User: The target is the trehalose/maltose import ATP-binding protein MalK from Euryarchaeota.

Target sequence: MPHHLSGGEKKRVAIAGILAMEPQVVVLDEPTAGLDPRGVADLVAFVNRLPDEYGMTVIFSTHQVDLVAEMADFVYVIDQGKVAATGTVEEIFDRPELLARTRLDVPVIPRLIRSLQEEGIAIDMAYTYDGAKKSFFDACTRRP

Starting antibody Fv: VH: DVQLQESGPGLVKPSQSLSLTCTVTGYSITSNYKWNWIRQFPGNELEWMGYIKYDGSTKYNPSLKSRISITRDTSKNQFFLQLNPVTTEDTATYYCARGSRIHGLLQYWGQGTLVTVSA VL: DIKMTQSPSLMSASPGEKVTMTCSASSSVLFSYWYQQKPRSSPKPWIYLTFFLASGVPARFSGSGSGTSYSLTISSMEAEDAATYYCQQLYSRVYTFGAGTKLEIK

Predicted complex (target, then binder):
């Protein structure tokens, strides 16, 4: 590992080394840790392309719930070394007892939308930026 | 060892179809990888034309989408380029190449075949 | 659809000189790829995934860069390094090549 590189550059070198082996499964441990916001955006966009474009399975760990909402197709919640729950992003973040027990926060997008719904705004729930944009657009153009 | 060899007519008339064959030895085109066509114009500019993947799916350069077709014959371990219709601007050396399944490297190239489009 | 700009289009170097050439993309990409081509020969893989040398490439070559800007460096020019070098990017499943940098020996 070249030690002259920034944290983001080191991550890119590590990912490049994995991809050089042409794997079917890639495991990433805290892949955005230490990256600036642009580095995070670039990595998220790249990783999101891997399963569909290249036939790869990506497994990643993170403690950042917003990252999970933007990247994951399926979630395993690990608590005290054991699987506490599995499911889609929606299935996991719609379980208040699970969130309380595991001390998980709700990602910012669904949290904002829930708050607006509680104020009586007719807007559909979403878990991603693009999903929220569509929900707001539909709410703004929908007739009651 | 993987080897790729281009073959086909060296001269094609404008408005007709260009057809080339890439014969692959040392590796099955259905096992893995992307199987690409690339061309190099007389001014040395390189242009990726498209690929057929190991699973038979294709992707084409948008600049050629209405004119290009890439197919294969898995029993002969060959894949094909068809470009129709052609103009004199399609005069180039045509290469076939094996590309990585998951990243952008074009790993093994054929020797290339010159195709001249001229009345 | 991205536009690639390679710079310079032509350069010369004496034996032992450090050589650097660059490749700029109109959109951000994660990795770059480089090919060496000599007259009457097919392009050869040279550098891939920005950092790695293809088989048989001398250790004096290296690659670097991120985002929209990538470089190929030769730490000490050798006569055999005279060739044309092409950068290549992969963006949204489309492969795009730079126009090439022709490197000559002085």
């Amino acid at each position: 590992m070249p030690h002259h590189l920034s944290g983001g550059e080191k991550k890119r070198v590590a990912i490049a080394g994995i991809l050089a082996m042409e794997p079917q499964v890639v495991v990433l441990d805290e892949p955005t840790a230490g990256l600036d916001p642009r580095g995070v955006a670039d990595l998220v966009a790249f990783v999101n392309r891997l399963p569909d474009e290249y036939g790869m399975t990506v497994i990643f760990s993170t403690h950042q719930v917003d990252l999970v909402a933007e990247m994951a197709d399926f979630v395993y919640v690990i608590d005290q070394g054991k699987v506490a729950a599995t499911g889609t992003v929606e299935e996991i973040f719609d379980r208040p007892e699970l969130l309380a027990r595991t001390r998980l926060d709700v990602p910012v997008i669904p949290r904002l939308i829930r708050s607006l719904q509680e104020e009586g705004i007719a807007i559909d729930m979403a878990y991603t930026y693009d999903g929220a944009k569509k929900s707001f657009f539909d709410a703004c153009t929908r007739r009651p | 060892d993987v080897q790729l060899q281009e073959s086909g007519p060296g001269l094609v008339k404008p408005s007709q179809s260009l057809s080339l064959t890439c014969t692959v030895t040392g590796y099955s085109i259905t096992s893995n990888y992307k199987w690409n066509w690339i061309r190099q114009f007389p001014g040395n500019e390189l242009e990726w034309m498209g690929y057929i993947k190991y699973d038979g799916s294709t992707k084409y350069n948008p600049s050629l989408k209405s004119r290009i077709s890439i197919t294969r014959d898995t029993s002969k371990n060959q894949f094909f380029l068809q470009l129709n219709p052609v103009t004199t601007e399609d005069t180039a050396t045509y290469y076939c190449a094996r590309g990585s399944r998951i990243h952008g490297l074009l790993q093994y190239w054929g020797q290339g075949t010159l195709v001249t489009v001229s009345a | 659809d991205i536009k690639m700009t390679q710079s310079p289009s032509l350069m010369s170097a004496s034996p032992g000189e450090k050589v650097t050439m660059t490749c700029s993309a109109s959109s951000s990409v994660l990795f770059s790829y480089w090919y060496q081509q000599k007259p009457r020969s097919s392009p050869k893989p040279w550098i891939y995934l920005t950092f790695f040398l293809a088989s048989g490439v001398p250790a004096r070559f290296s690659g670097s860069g991120s985002g929209t800007s990538y470089s190929l460096t030769i730490s000490s020019m050798e006569a055999e390094d005279a060739a044309t070098y092409y950068c290549q990017q992969l963006y949204s499943r489309v492969y795009t090549f730079g126009a090439g940098t022709k490197l000559e020996i002085k």

All structures and binding effects here are computed rather than measured.

Numbering each chain sequentially, what does heavy H103R do in the first trial?

Model: Predicted binding is greatly reduced. Heavy H103, in CDR-H3, rests against L19 on a target helix, and with arginine the complex cannot be placed reliably. A long, charged side chain may fit poorly beside that leucine. The starting design remains the parent sequence.

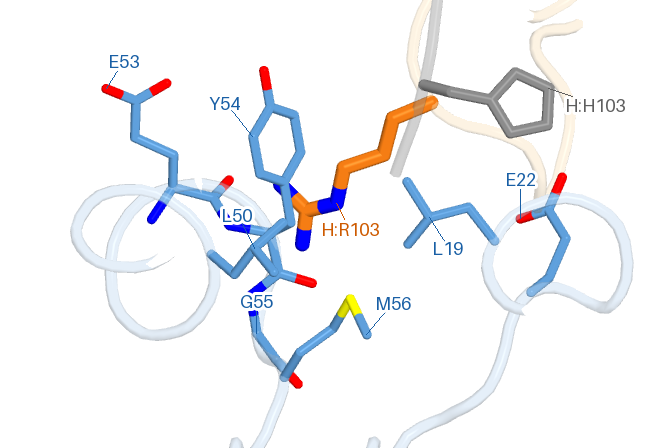
Heavy H103R overlaid on the parent pose near target L19, E22 and Y54, with the old side chain gray, the new one orange and target residues blue. In every panel, a dashed line is a polar contact in that particular model; a bond that most other predictions lack is treated as absent in the text.

User: What about light F31P?

Model: Predicted affinity decreases sharply. This CDR-L1 phenylalanine covers a hydrophobic patch formed by target A16, L19 and F46, and the variant has no dependable pose. Proline removes the aromatic ring and constrains the backbone, either of which could matter.

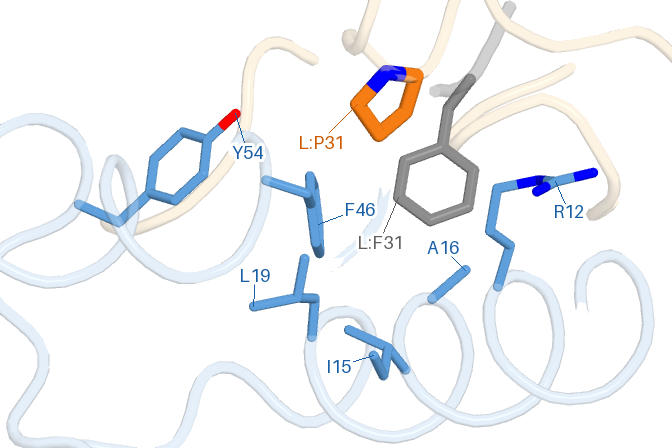
Light F31P beside target A16, L19 and F46.

User: And heavy S100G + light Y48A?

Model: The pair is expected to give a weaker binder. Heavy S100 hydrogen-bonds to target E22, whereas glycine has no hydroxyl to offer. Light Y48, in the framework, grazes target A20, and alanine keeps no steady contact. Heavy I102 also leaves target L19, and light F52 leaves target A20. The cost cannot be assigned to either change alone.

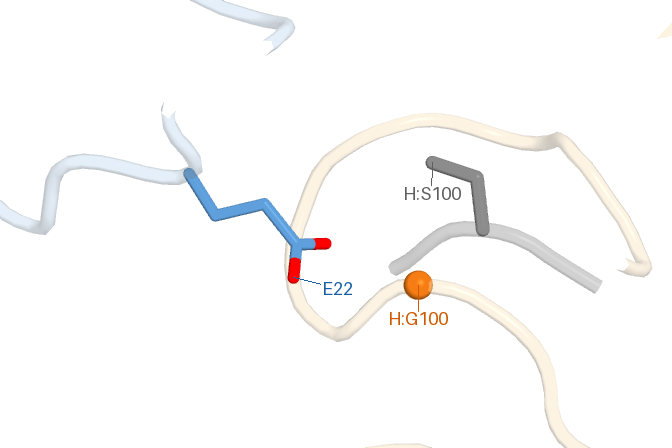
Heavy S100G beside target E22.

User: How does light L49F + light R93P fare?

Model: Predicted binding falls steeply. Light L49 in CDR-L2 sits against target A16, L19 and A20, while light R93 in CDR-L3 forms a salt bridge with target E53. The variant, which has no reliable pose, adds bulk at the first site and removes the charge at the second. Either could be responsible.

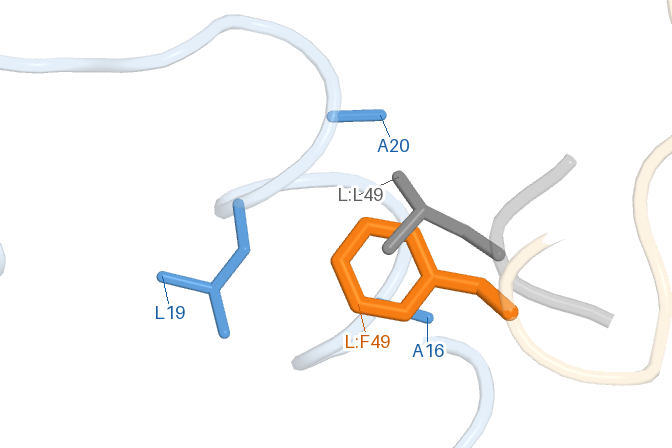
Light L49F beside target A16, L19 and A20.

User: What happens with light F51M?

Model: Predicted affinity decreases. The CDR-L2 phenylalanine spans target R12, V13 and A16, but methionine reaches only V13. The backbone hydrogen bond from light G65 to target R12 also disappears, despite some gains elsewhere. A flat ring probably covers this stretch of helix better than a flexible chain.

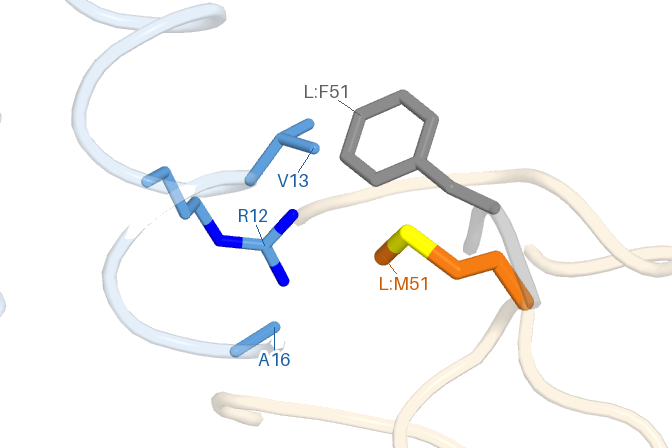
Light F51M beside target R12, V13 and A16.

User: What does heavy I102R do?

Model: This variant is expected to be a weaker binder. Heavy I102 in CDR-H3 nestles among target L19, E22, P23, Y54 and M56. Arginine might seem a partner for the glutamate, but no trustworthy pose emerges. It may be too long for this enclosed site.

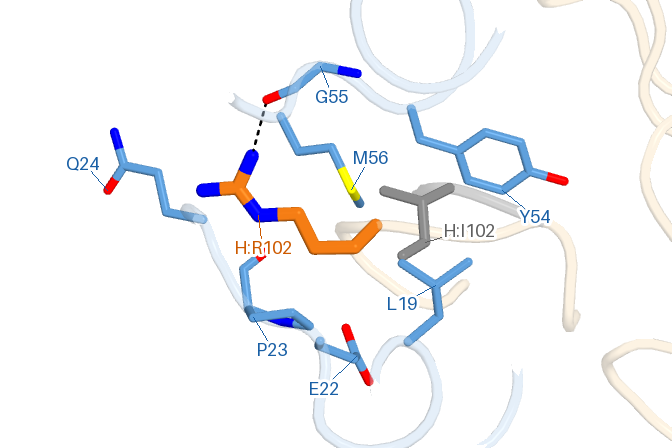
Heavy I102R among target L19, E22, P23, Y54 and M56.

User: What about heavy R101P + heavy H103S?

Model: Predicted binding is improved, and this becomes the parent sequence. Heavy R101 hydrogen-bonded to target E22 and to the target backbone at E22, P23 and Y54, while proline simply leans on E22. Serine at heavy 103 trades the histidine's contact with target L19 for backbone and side-chain hydrogen bonds to E22. Heavy S100 releases that glutamate, and heavy I102 shifts away from target L19 and M56.

In the light chain, S28 gains a backbone hydrogen bond to target R49, and L30 reaches target L50. Proline may stiffen CDR-H3 while serine secures the glutamate, but their contributions cannot be separated.

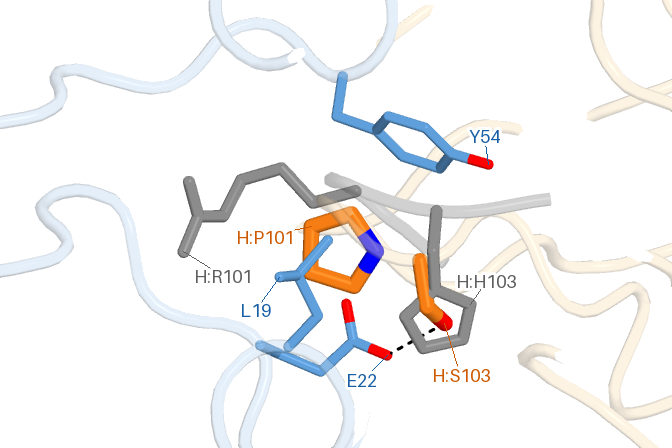
Heavy R101P + heavy H103S near target L19, E22 and Y54, with the two designs superimposed.

User: And heavy G104K?

Model: Predicted affinity increases, so the change joins the parent sequence. The CDR-H3 glycine had no lasting contact, whereas lysine lies against target Y54, probably using its hydrocarbon stem to cover the ring. Light L49 also gains contact with target A16. These gains apparently outweigh the loss of heavy P101's contact with target E22, heavy I102's with target Q24, and a backbone hydrogen bond from light S92 to target E53.

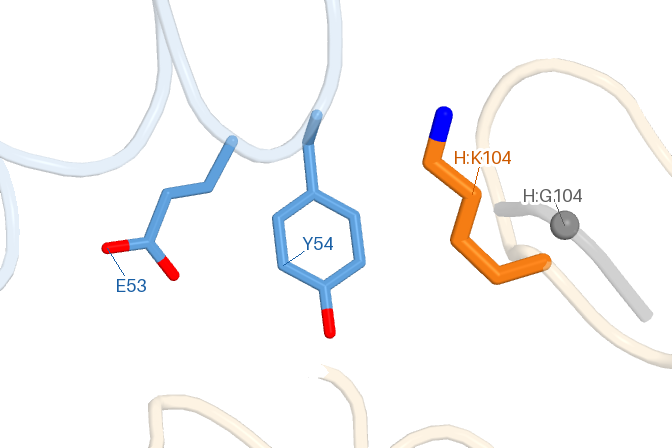
Heavy G104K beside target E53 and Y54.

User: How does light L90I do?

Model: Predicted binding is essentially unchanged. The CDR-L3 leucine rests on target Y54, while isoleucine only brushes target E53 and Y54. Close packing here seems to contribute little. The parent sequence keeps leucine.

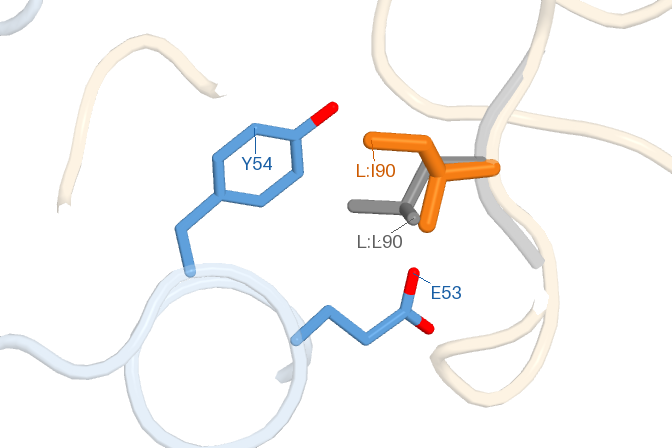
Light L90I beside target E53 and Y54.

User: What about light S28N + light F31N?

Model: The result is expected to be a much weaker binder. In the parent sequence, light S28 bonds through its backbone to target R49, and light F31 covers target A16, L19, F46 and Y54. The variant cannot be positioned with confidence. Losing the ring over a hydrophobic patch is a plausible cause, consistent with light F31P, but light S28N may contribute.

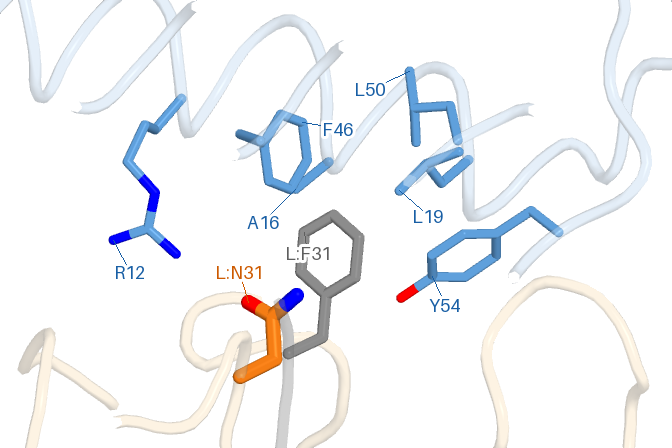
Light F31N beside target A16, L19, F46 and Y54.

User: What does light F51L + light F52L give?

Model: Predicted affinity stays about level, and the pair is not kept. At light 51, leucine retains target V13 but gives up A16. At light 52, also in CDR-L2, phenylalanine lay against target A16 and G17, while leucine only skims A16 and A20. Both changes might be harmless, or their effects might cancel.

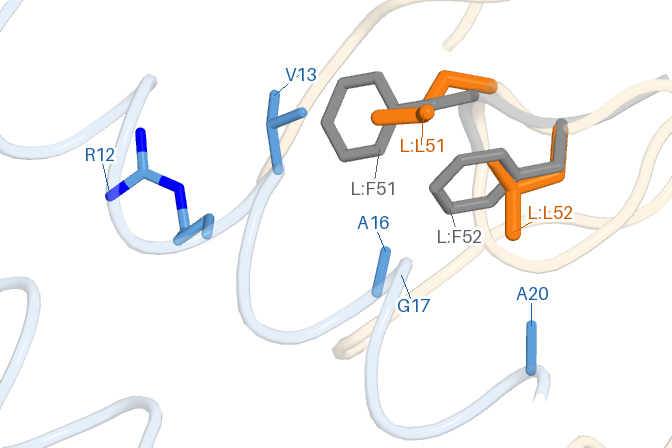
Light F51L + light F52L along target R12, V13, A16, G17 and A20.

User: And light L90F?

Model: Predicted binding is about the same. Phenylalanine meets target Y54 as leucine does, with no evident benefit from the aromatic ring. Together with the isoleucine result, this suggests a position tolerant of different hydrophobic shapes. Leucine stays.

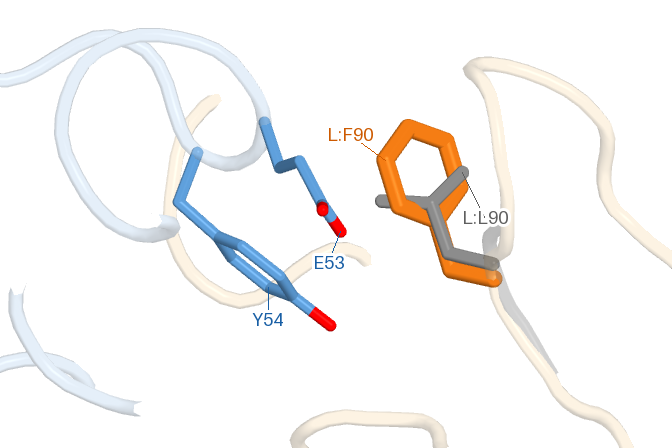
Light L90F beside target E53 and Y54.

User: What happens with heavy I102S?

Model: Predicted affinity is largely unchanged. Isoleucine touches target L19, E22 and P23 and makes a backbone hydrogen bond to E22. Serine loses L19, keeps the E22 interactions and hydrogen-bonds to the backbone of P23. New hydrogen bonds also link heavy K104 to the backbone of target Y54, and the backbone of light G65 to target R12.

Polar contacts seem to compensate for lost packing. Arginine's earlier cost may therefore reflect size or charge, although it arose in a different parent sequence. Isoleucine is retained.

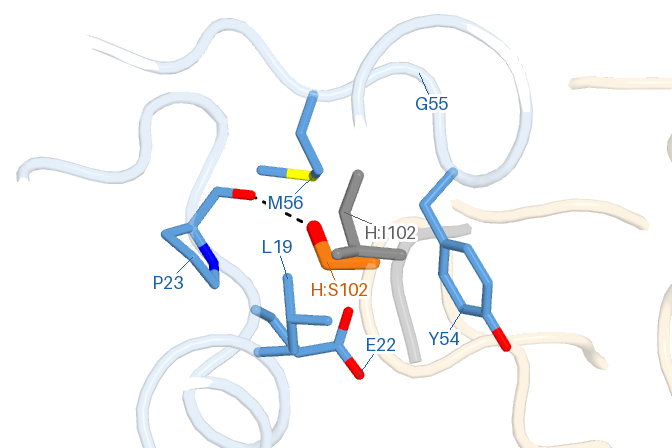
Heavy I102S near target L19, E22 and P23.

User: What about light F52L alone?

Model: This is expected to be a stronger binder, and it becomes the parent sequence. Leucine keeps the contact with target A16 and drops the one with G17, while neighbouring light F51 shifts from target A16 toward R12. The smaller side chain may let that ring settle better, though the contacts do not clearly explain the gain. Since the earlier pair was neutral, light F51L appears to cancel the benefit.

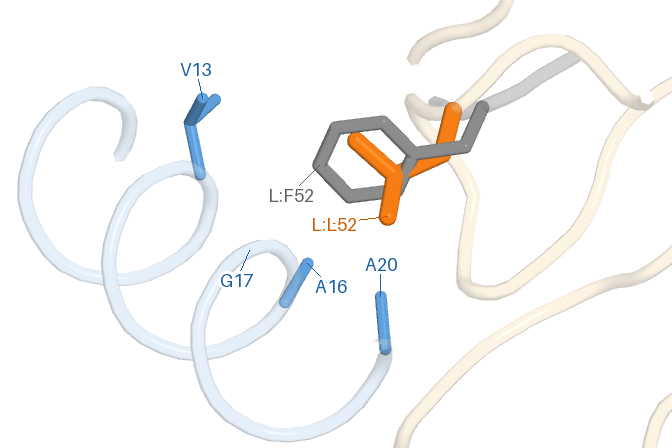
Light F52L beside target V13, A16, G17 and A20.

User: And light L49F alone?

Model: Predicted binding is reduced. Phenylalanine keeps leucine's contacts with target A16, L19 and A20 and adds target Y54, but light F31 loses its contact with target A16. The larger ring may crowd a site that leucine already fills, so the extra reach brings no net benefit.

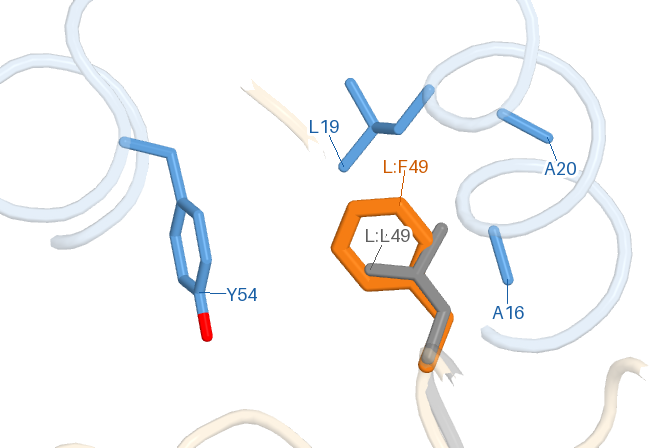
Light L49F among target A16, L19, A20 and Y54.

User: How does light F31W + light R93Q fare?

Model: Predicted affinity decreases. Tryptophan retains target A16, L19, F46 and Y54 and extends to I15. Light R93, which in this parent sequence hydrogen-bonds to the backbone of target D52, gives way to a glutamine that hardly reaches it. Light G65 regains its backbone bond to target R12. An oversized ring or the lost arginine interaction could explain the decline.

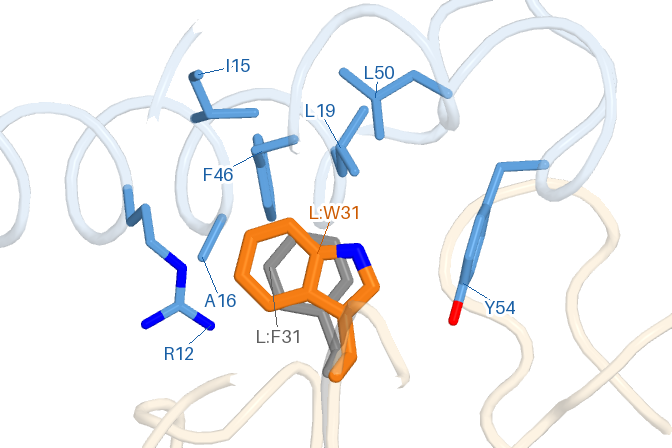
Light F31W among target I15, A16, L19, F46 and Y54.

User: What about light L49Y + light Y91V?

Model: Predicted binding is strongly reduced, with no reliable pose. Tyrosine puts a bulky ring and a hydroxyl where light L49 meets target A16, L19 and A20. Light Y91 in CDR-L3 only grazes target R49, though it could support its own loop. Crowding at light 49 would agree with both trials containing phenylalanine there, but the valine may share the cost.

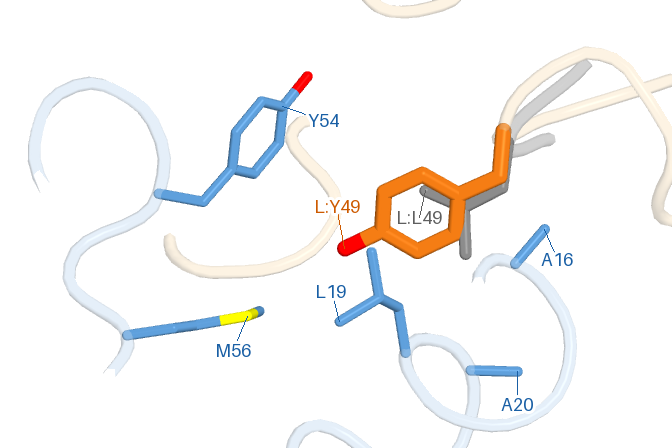
Light L49Y near target A16, L19, A20, Y54 and M56.

User: Which design comes out best, and what does this target want?

Model: The best carries heavy R101P + heavy H103S + heavy G104K + light F52L. It is expected to be a much stronger binder than the starting design, and its interface is modelled with confidence.

Final sequence: VH: DVQLQESGPGLVKPSQSLSLTCTVTGYSITSNYKWNWIRQFPGNELEWMGYIKYDGSTKYNPSLKSRISITRDTSKNQFFLQLNPVTTEDTATYYCARGSPISKLLQYWGQGTLVTVSA VL: DIKMTQSPSLMSASPGEKVTMTCSASSSVLFSYWYQQKPRSSPKPWIYLTFLLASGVPARFSGSGSGTSYSLTISSMEAEDAATYYCQQLYSRVYTFGAGTKLEIK

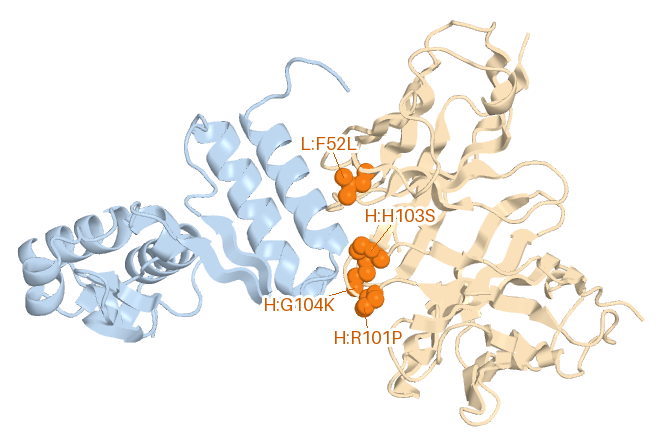
The whole final complex, with the target pale blue, the binder pale orange and side chains that differ from the start as orange spheres.

The predictions favor well-fitted hydrophobic side chains against the target's helices. Light F31 covers target A16, L19, F46 and Y54, with light L30 alongside on target F46 and L50. Along target R12 to A20, the preferred arrangement is leucine at light 49, phenylalanine at light 51 and leucine at light 52.

At the target's E22 and P23 loop, they favor hydrogen bonds from CDR-H3, with serine at heavy 103 accompanied by proline at heavy 101. Heavy 102 accepts isoleucine or serine. Target Y54 is covered by lysine at heavy 104, hydrogen-bonded by light Y33 and touched by light 90, where leucine, isoleucine and phenylalanine fare alike. Light S28 and R93 add hydrogen bonds to target R49 and D52, although their individual value is unresolved.

The predictions argue against arginine at heavy 102 or 103, aromatic bulk at light 49, and giving up phenylalanine at light 31 or 51. On this surface, a side chain that touches more of the target does not necessarily improve predicted binding.